Mutating a nanobody against a Rhodospirillales ferredoxin domain protein

The target, a (2Fe-2S) ferredoxin domain-containing protein from Rhodospirillales: MPEDPPPFFDHHVFVCTNKGGCADEGSKKLAKHMKSQAKAMGLKRVRVNTTGCMGRCKFGPVFAVYPEGVWYSPQDRDDVEEILATHLRDGGRVERLMLPGRKR

The starting binder, a 120-residue nanobody: QVQLQESGGGSVQAGGSLRLSCVASGSDSSIKYMDWYRQAPGKQRELVAGISSTMKKNYGDFVKGRFTISRDNAKNTVYLQMDSLKPEDTAVYYCAAAQRTPGGRFRRYWGHGTQVTVSS

Structure prediction before any mutation:
Amino acid sequence: MPEDPPPFFDHHVFVCTNKGGCADEGSKKLAKHMKSQAKAMGLKRVRVNTTGCMGRCKFGPVFAVYPEGVWYSPQDRDDVEEILATHLRDGGRVERLMLPGRKR
Amino acid sequence: QVQLQESGGGSVQAGGSLRLSCVASGSDSSIKYMDWYRQAPGKQRELVAGISSTMKKNYGDFVKGRFTISRDNAKNTVYLQMDSLKPEDTAVYYCAAAQRTPGGRFRRYWGHGTQVTVSS
Repeated sequence: MPEDPPPFFDHHVFVCTNKGGCADEGSKKLAKHMKSQAKAMGLKRVRVNTTGCMGRCKFGPVFAVYPEGVWYSPQDRDDVEEILATHLRDGGRVERLMLPGRKR
Repeated sequence: QVQLQESGGGSVQAGGSLRLSCVASGSDSSIKYMDWYRQAPGKQRELVAGISSTMKKNYGDFVKGRFTISRDNAKNTVYLQMDSLKPEDTAVYYCAAAQRTPGGRFRRYWGHGTQVTVSS
């Protein structure tokens, strides 16, 4: 099987800022906080980008972390800091914030 | 509510060593993360080192093996051994602790900081 190239970033976080959805729940402010705190923590190869709708706005705010493919709904700055420390720094997961996965 | 008390700061000549301590009190559960940050005048606060309750360690790139973080879970105390100090290490060093509150929320707490001054 062909081998995929390694990702450009260790963690690429996509934040839905769809108007009338995730943006109304403060996703832009939470994204800004994540960027600032990631810098303060010295996290390497962490990228935070805002996006339009990623198809899960009913769970908003929505933060999708790649390459792991883990989607979170942090509700405030403390939740964002937990994702940074537990997942991005330490390689764990914040299960209580995860969006439900695809039904089987 | 977690309260943090730093100690061990002071003045030292370049090449010297200091050992910082931080005691966390006011928690009825284990502290998940205990970290040291520093902030020099005109600069943003930056992580120096962090340690989890399971002893996983993280260091800022500028540390380059000069500092060692350790932790005593029984005492809720974190230590930072700082060797081969340089004038560039001059800053206020802050202890930070993170835990899950009884309500299930992740909460980070900060100490008041301790000054470290390294003379050339």

The site was mostly helical. One stretch of the target ran from Ser36 to Met41, with Lys44 in a nearby loop. The other was rich in acids (Asp76, Asp78, Asp79, Glu81, Glu82 and Asp90) but also offered Ala85, Thr86, Arg89 and Arg96. The nanobody met it with CDR1, CDR2, CDR3 and part of its framework. Residues are numbered sequentially along each chain, not by an antibody scheme.

All the structures were modeled, so every effect on binding is a prediction rather than a measurement. Each mutant was compared with the template, meaning the best design up to that point.

1. The F106L mutant looked like a large step backward in predicted binding. The binder's Phe106, in CDR3, had rested against the target's Glu81 and Glu82, and with leucine the complex could not be modeled reliably. Glutamate has a nonpolar stem beneath its charged tip, and a flat ring may cover such stems better than a branched chain.

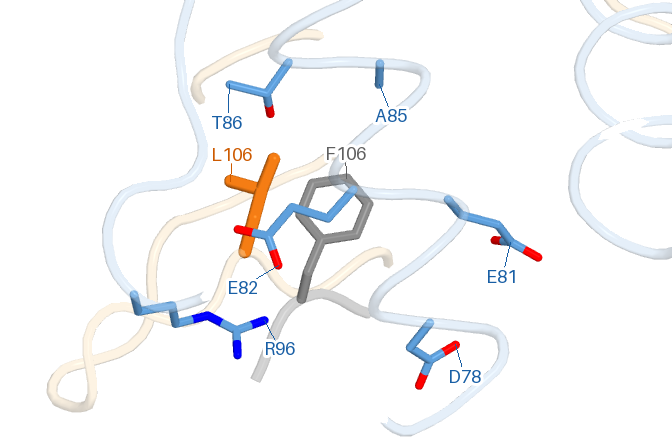
F106L near the target's Glu81, Glu82 and Ala85, with the old side chain in gray, the new one in orange and target residues in blue. Only one of the repeated predictions is pictured each time, with dashes for its possible hydrogen bonds; a bond that most other predictions lack is treated as absent in the text.

2. Were the binder to take on N58R, the predicted result would be a large loss of binding. Its Asn58, in CDR2, had touched the target's Arg89 and hydrogen-bonded to Asp90. The mutant had no dependable pose, but a long, positive side chain beside Arg89 could plausibly have brought crowding and repulsion.

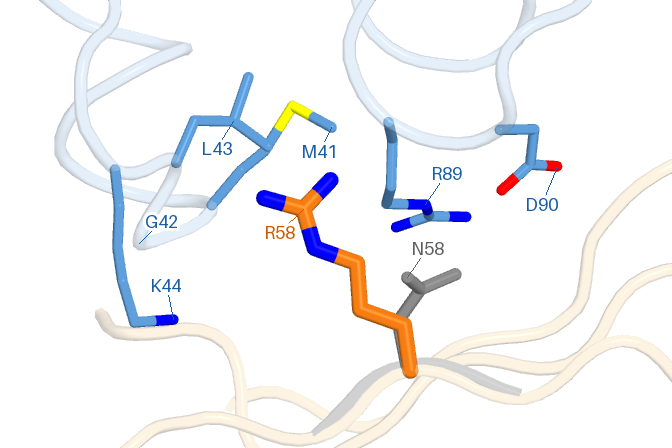
N58R overlaid on the template's pose, near the target's Lys44, Arg89 and Asp90.

3. Introducing K56F into CDR2 sharply lowered the computed affinity. The binder's Lys56 had lain against the target's Asp90 and hydrogen-bonded to its backbone. Phenylalanine's side chain cannot donate that bond, which may be why the mutant found no convincing placement.

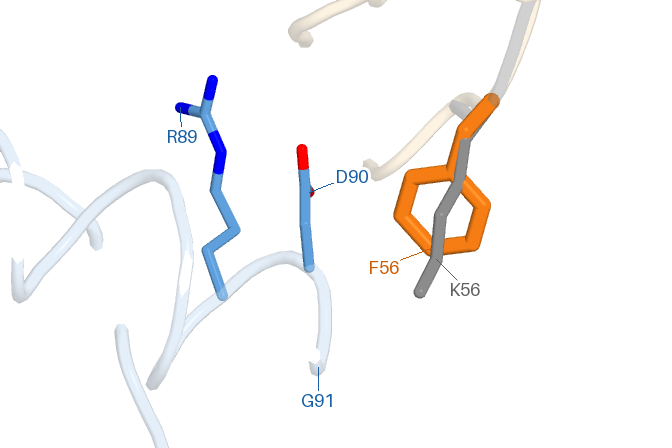
K56F overlaid on the template's pose, near the target's Arg89, Asp90 and Gly91.

4. The R100E mutant looked like a step backward in modeled binding, and its pose was uncertain. The binder's Arg100, in CDR3, had formed a salt bridge with the target's Glu82 while sitting close to the like-charged Arg96. Reversing the charge presumably just exchanged one conflict for another, since glutamate would repel Glu82.

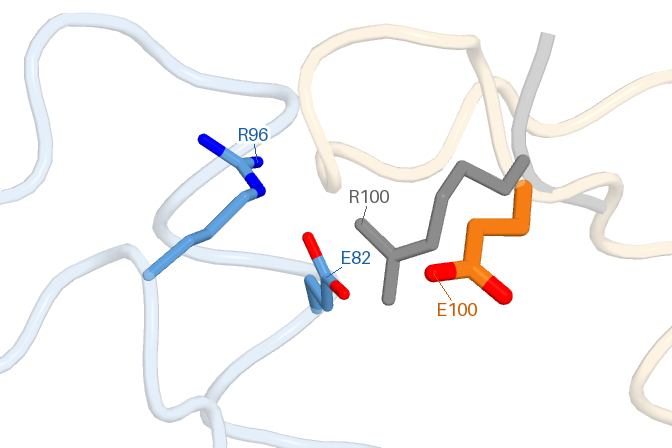
R100E overlaid on the template's pose, near the target's Glu82 and Arg96.

5. With F106R, the expected result was a severe loss of binding. Arginine might seem a natural partner for the target's Glu81 and Glu82, yet no trustworthy complex emerged. The binder's phenylalanine apparently supplied a fit against those residues that opposite charge could not replace.

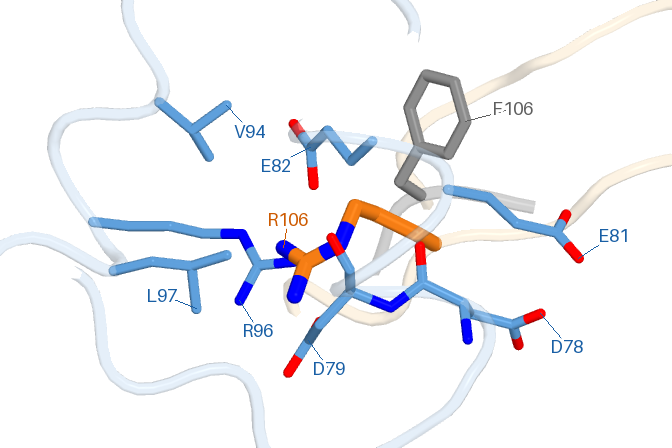
F106R overlaid on the template's pose, near the target's Asp78, Glu81, Glu82 and Arg96.

6. Introducing R105P into CDR3 greatly reduced the predicted affinity, leaving the binding mode unresolved. The binder's Arg105 had made salt bridges with the target's Asp76 and Asp79, despite lying near Arg96. Proline both removes the charge and restricts the backbone, and this mutant could not separate the two effects.

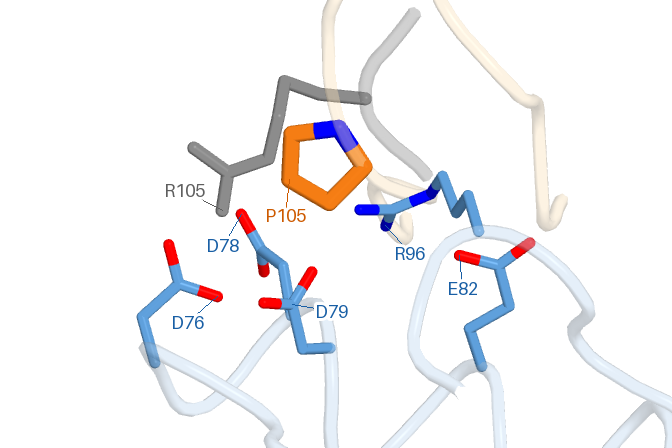
R105P overlaid on the template's pose, near the target's Asp76, Asp79 and Arg96.

7. The R107T mutant looked much worse in the predictions. The binder's Arg107, also in CDR3, had formed a salt bridge with the target's Asp78, and the mutant could not be placed with any assurance. Threonine is short and neutral, so it probably lacked both the reach and the charge for that pairing.

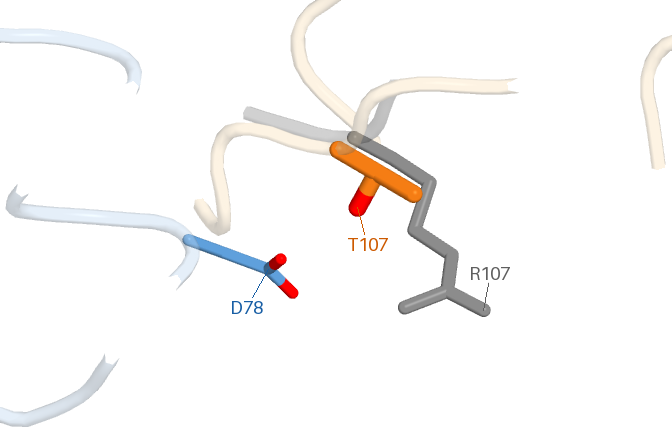
R107T overlaid on the template's pose, beside the target's Asp78.

8. Were the binder to carry Y33Q, the modeled result would be a steep loss of binding. Its Tyr33, in CDR1, had leaned on the target's Ala85 and Asp90 and hydrogen-bonded to Asp90. Glutamine can also make hydrogen bonds but gave no reliable pose, suggesting that the ring's shape mattered.

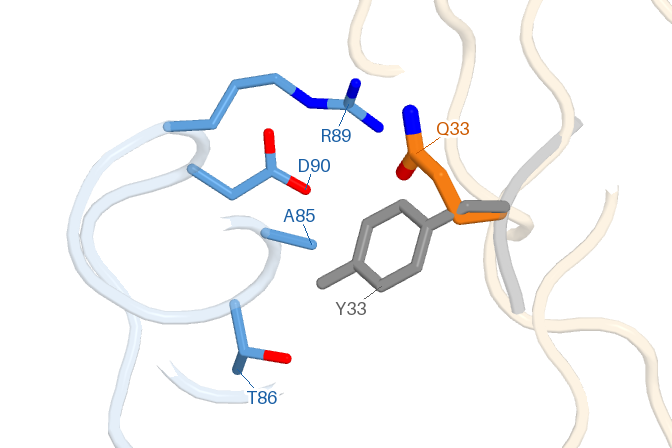
Y33Q overlaid on the template's pose, near the target's Ala85, Arg89 and Asp90.

9. Introducing F106K cut the computed affinity heavily. The binder again gave up the ring that lay against the target's Glu81 and Glu82, and no credible arrangement took its place. Lysine's agreement with arginine strengthened the inference that a flexible positive chain did not suit this position, however acidic the neighbors.

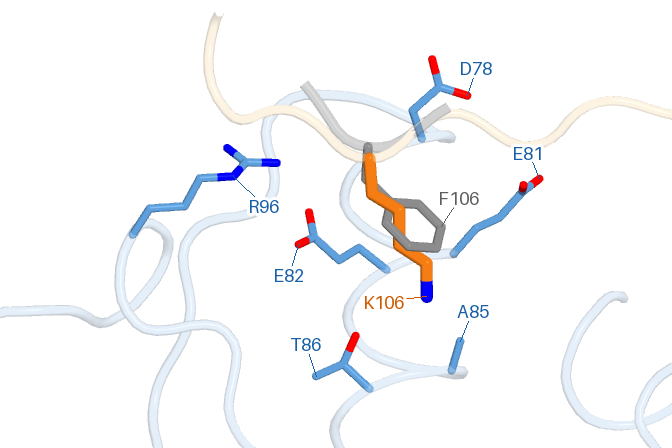
F106K overlaid on the template's pose, near the target's Asp78, Glu81 and Glu82.

10. The F106H mutant looked like a major setback for predicted binding, with no well-defined pose. Histidine kept a flat ring to offer the target's Glu81 and Glu82, but a smaller and more polar one. The size and nonpolar face of the binder's phenylalanine therefore seemed to count as well as its flatness.

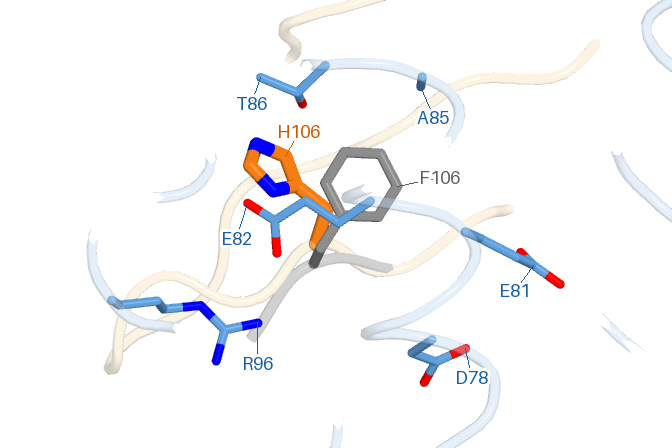
F106H overlaid on the template's pose, near the target's Glu81, Glu82 and Ala85.

11. With Y33K, the expected result was far weaker binding. Lysine could in principle pair with the target's Asp90, but it lacks the broad face that the binder's tyrosine had set against Ala85. It would also bring positive charge near Arg89. The models were too uncertain to show which mattered.

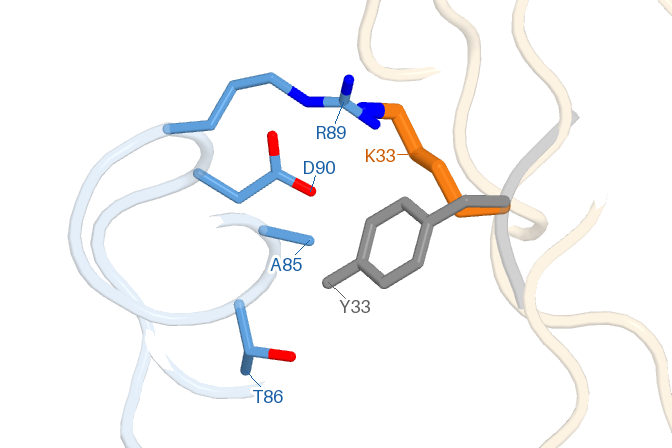
Y33K overlaid on the template's pose, near the target's Ala85, Arg89 and Asp90.

12. Introducing Y33R lowered the predicted affinity drastically, and the nanobody had no settled position on the target. Arginine has a flat tip and can donate hydrogen bonds, yet it apparently could not reproduce tyrosine's fit against the target's Ala85 and Asp90.

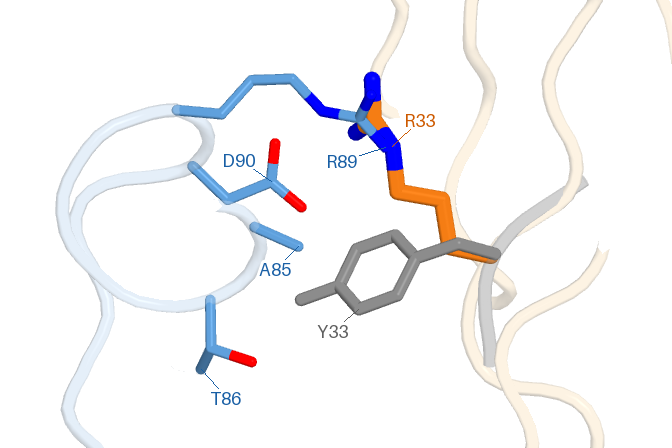
Y33R overlaid on the template's pose, near the target's Ala85, Thr86 and Asp90.

13. The Y33N mutant looked like a long step backward in computed binding, again without a believable pose. Asparagine was probably too short to span the target's Ala85 and Asp90 as tyrosine had. Neutral and positive replacements had now fared alike, pointing to the lost aromatic side chain as the common cause.

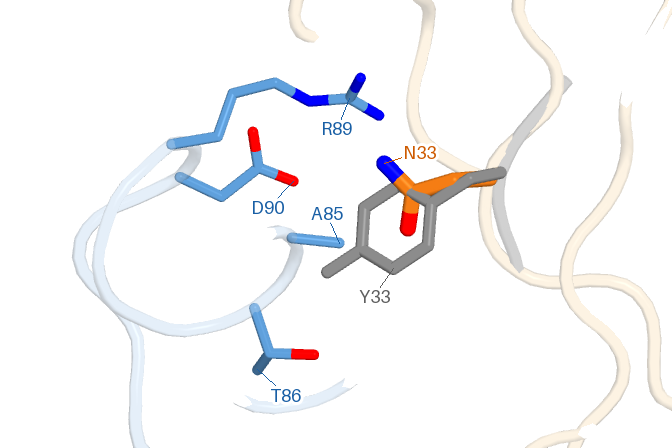
Y33N overlaid on the template's pose, near the target's Ala85, Arg89 and Asp90.

14. Were the binder to take on R100Y, the predicted result would be a large improvement in binding. Arginine's salt bridge with the target's Glu82 gave way to a tyrosine that rested against Glu82 and hydrogen-bonded to it, and this position no longer held a positive charge near Arg96. A neutral ring seemed to suit a spot between opposite charges better than either arginine or glutamate. This mutant became the template.

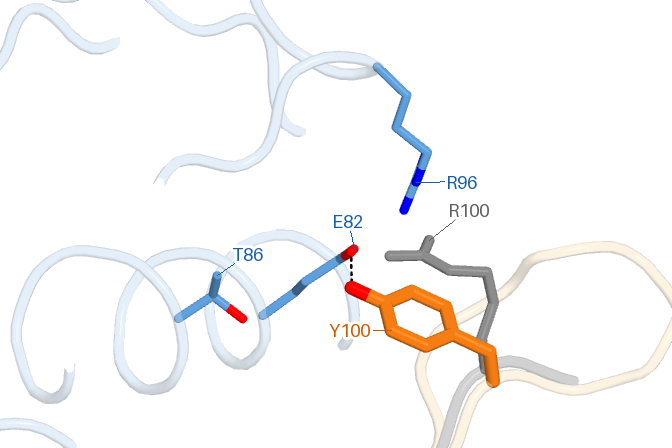
R100Y near the target's Glu82, Thr86 and Arg96.

15. Introducing F106L into the new template sharply reduced its modeled affinity. The binder's Phe106 had still been lying against the target's Glu81 and Glu82, and leucine once more left the pose in doubt. Tyr100 evidently could not make up for losing that ring.

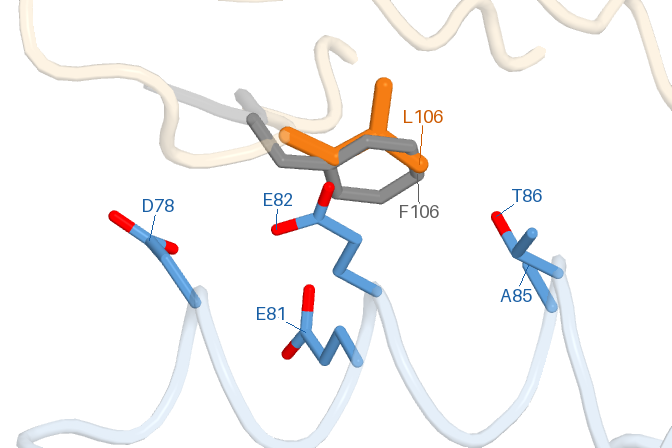
F106L overlaid on the template's pose, near the target's Glu81, Glu82 and Ala85.

16. The F106R mutant of this template looked far worse in predicted binding and yielded no dependable complex. With the binder's Arg100 gone, CDR3 was less positive, but arginine still failed to replace the ring against the target's Glu81 and Glu82. Repulsion from Arg100 was thus an unlikely explanation for the earlier result.

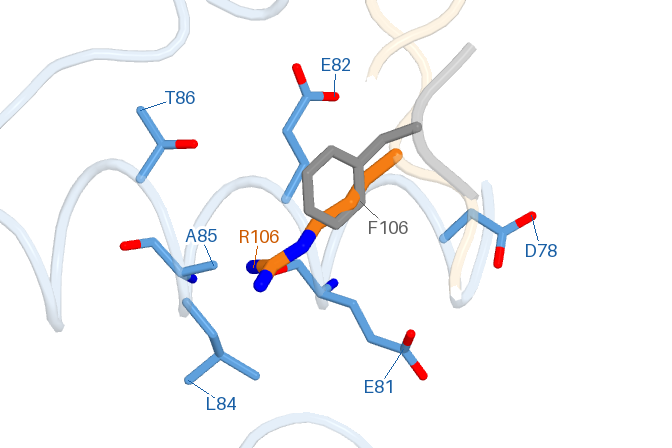
F106R overlaid on the template's pose, near the target's Glu81, Glu82, Leu84 and Ala85.

17. With Y100F, the expected result was essentially no change in binding. Phenylalanine kept the contact with the target's Glu82 but lost the hydrogen bond. Because only a hydroxyl was removed, the comparison suggested that the earlier gain came from the ring, the relief of repulsion from Arg96, or both. The template kept Tyr100.

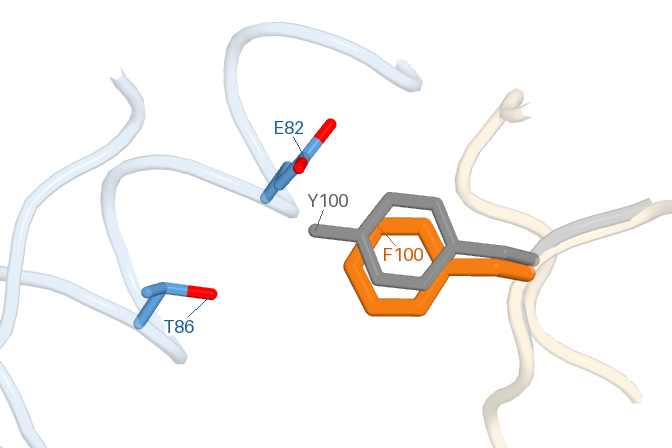
Y100F near the target's Glu82 and Thr86.

18. Introducing N58I raised the computed affinity. In this template the binder's Asn58 still touched the target's Arg89 but no longer hydrogen-bonded to Asp90, so there was no such bond to lose. Isoleucine touched Arg89 too, and the contacts alone did not explain the gain. A compact nonpolar group may simply have suited that arginine's hydrocarbon stem. This mutant became the template, carrying both R100Y and N58I.

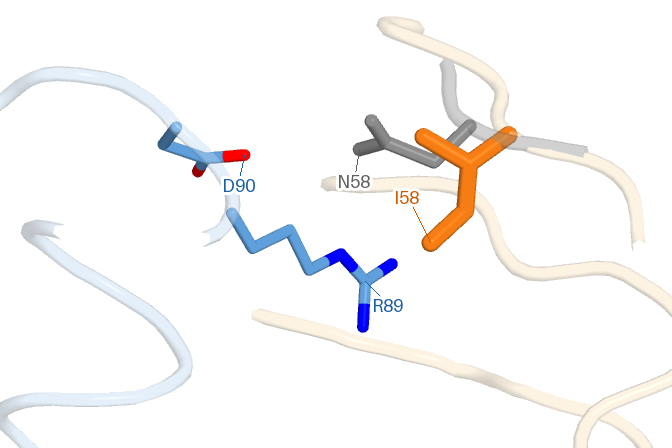
N58I near the target's Arg89 and Asp90.

19. The F106H mutant of that template looked like a large step backward in predicted binding. Even with the binder's Tyr100 and Ile58 present, no reliable pose emerged once histidine replaced the phenylalanine against the target's Glu81 and Glu82. The preference for the larger, nonpolar ring appeared to persist.

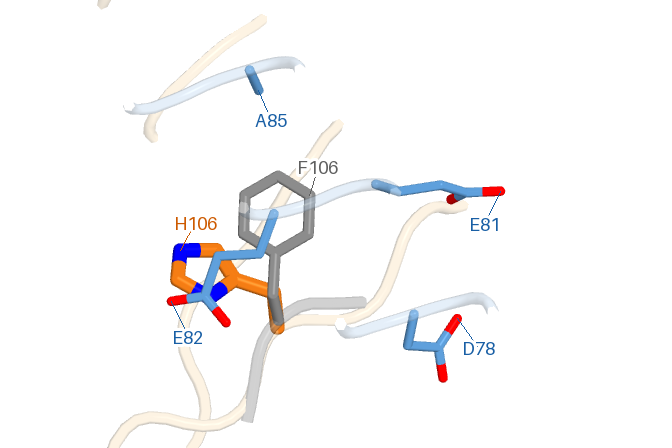
F106H overlaid on the template's pose, near the target's Asp78, Glu81, Glu82 and Ala85.

The best design overall carried R100Y and N58I. It was predicted to bind far better than the starting nanobody, and its interface was modeled with confidence.

Its sequence: QVQLQESGGGSVQAGGSLRLSCVASGSDSSIKYMDWYRQAPGKQRELVAGISSTMKKIYGDFVKGRFTISRDNAKNTVYLQMDSLKPEDTAVYYCAAAQYTPGGRFRRYWGHGTQVTVSS

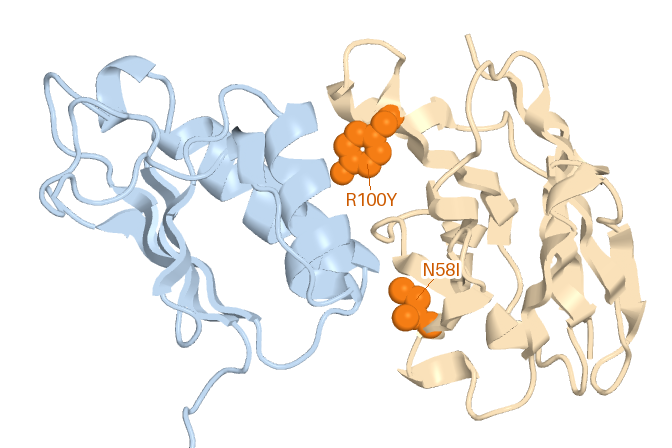
The whole final complex, with the target in pale blue, the binder in pale orange and the side chains changed from the start as orange spheres.

Several contacts in this model were never tested by mutation. The binder's Asp35 paired with the target's Arg89, Asp61 with Lys44, and Arg108 with Glu81 and Gln37. In the framework, Gln44 hydrogen-bonded to the target's Ser36, Tyr37 touched Ala40, and Leu47 met Met41 while forming a backbone hydrogen bond with Ala40.

For this target, the predictions favored aromatic rings laid against the acidic helix. On the binder, that meant Tyr33 against the target's Ala85, Arg89 and Asp90, Phe106 against Glu81 and Glu82, and tyrosine or phenylalanine at position 100 against Glu82. They also favored a nonpolar isoleucine at position 58 beside the target's Arg89. Positive side chains were best kept where they already had partners: the binder's Arg105 with Asp76 and Asp79, Arg107 with Asp78, and Lys56 with the backbone of Asp90, although each was tested with only one replacement. The choices to avoid were arginine at position 58, arginine or glutamate at 100, and above all trading Tyr33 or Phe106 for smaller, polar or positive side chains, even where the target's acids seemed to invite a salt bridge.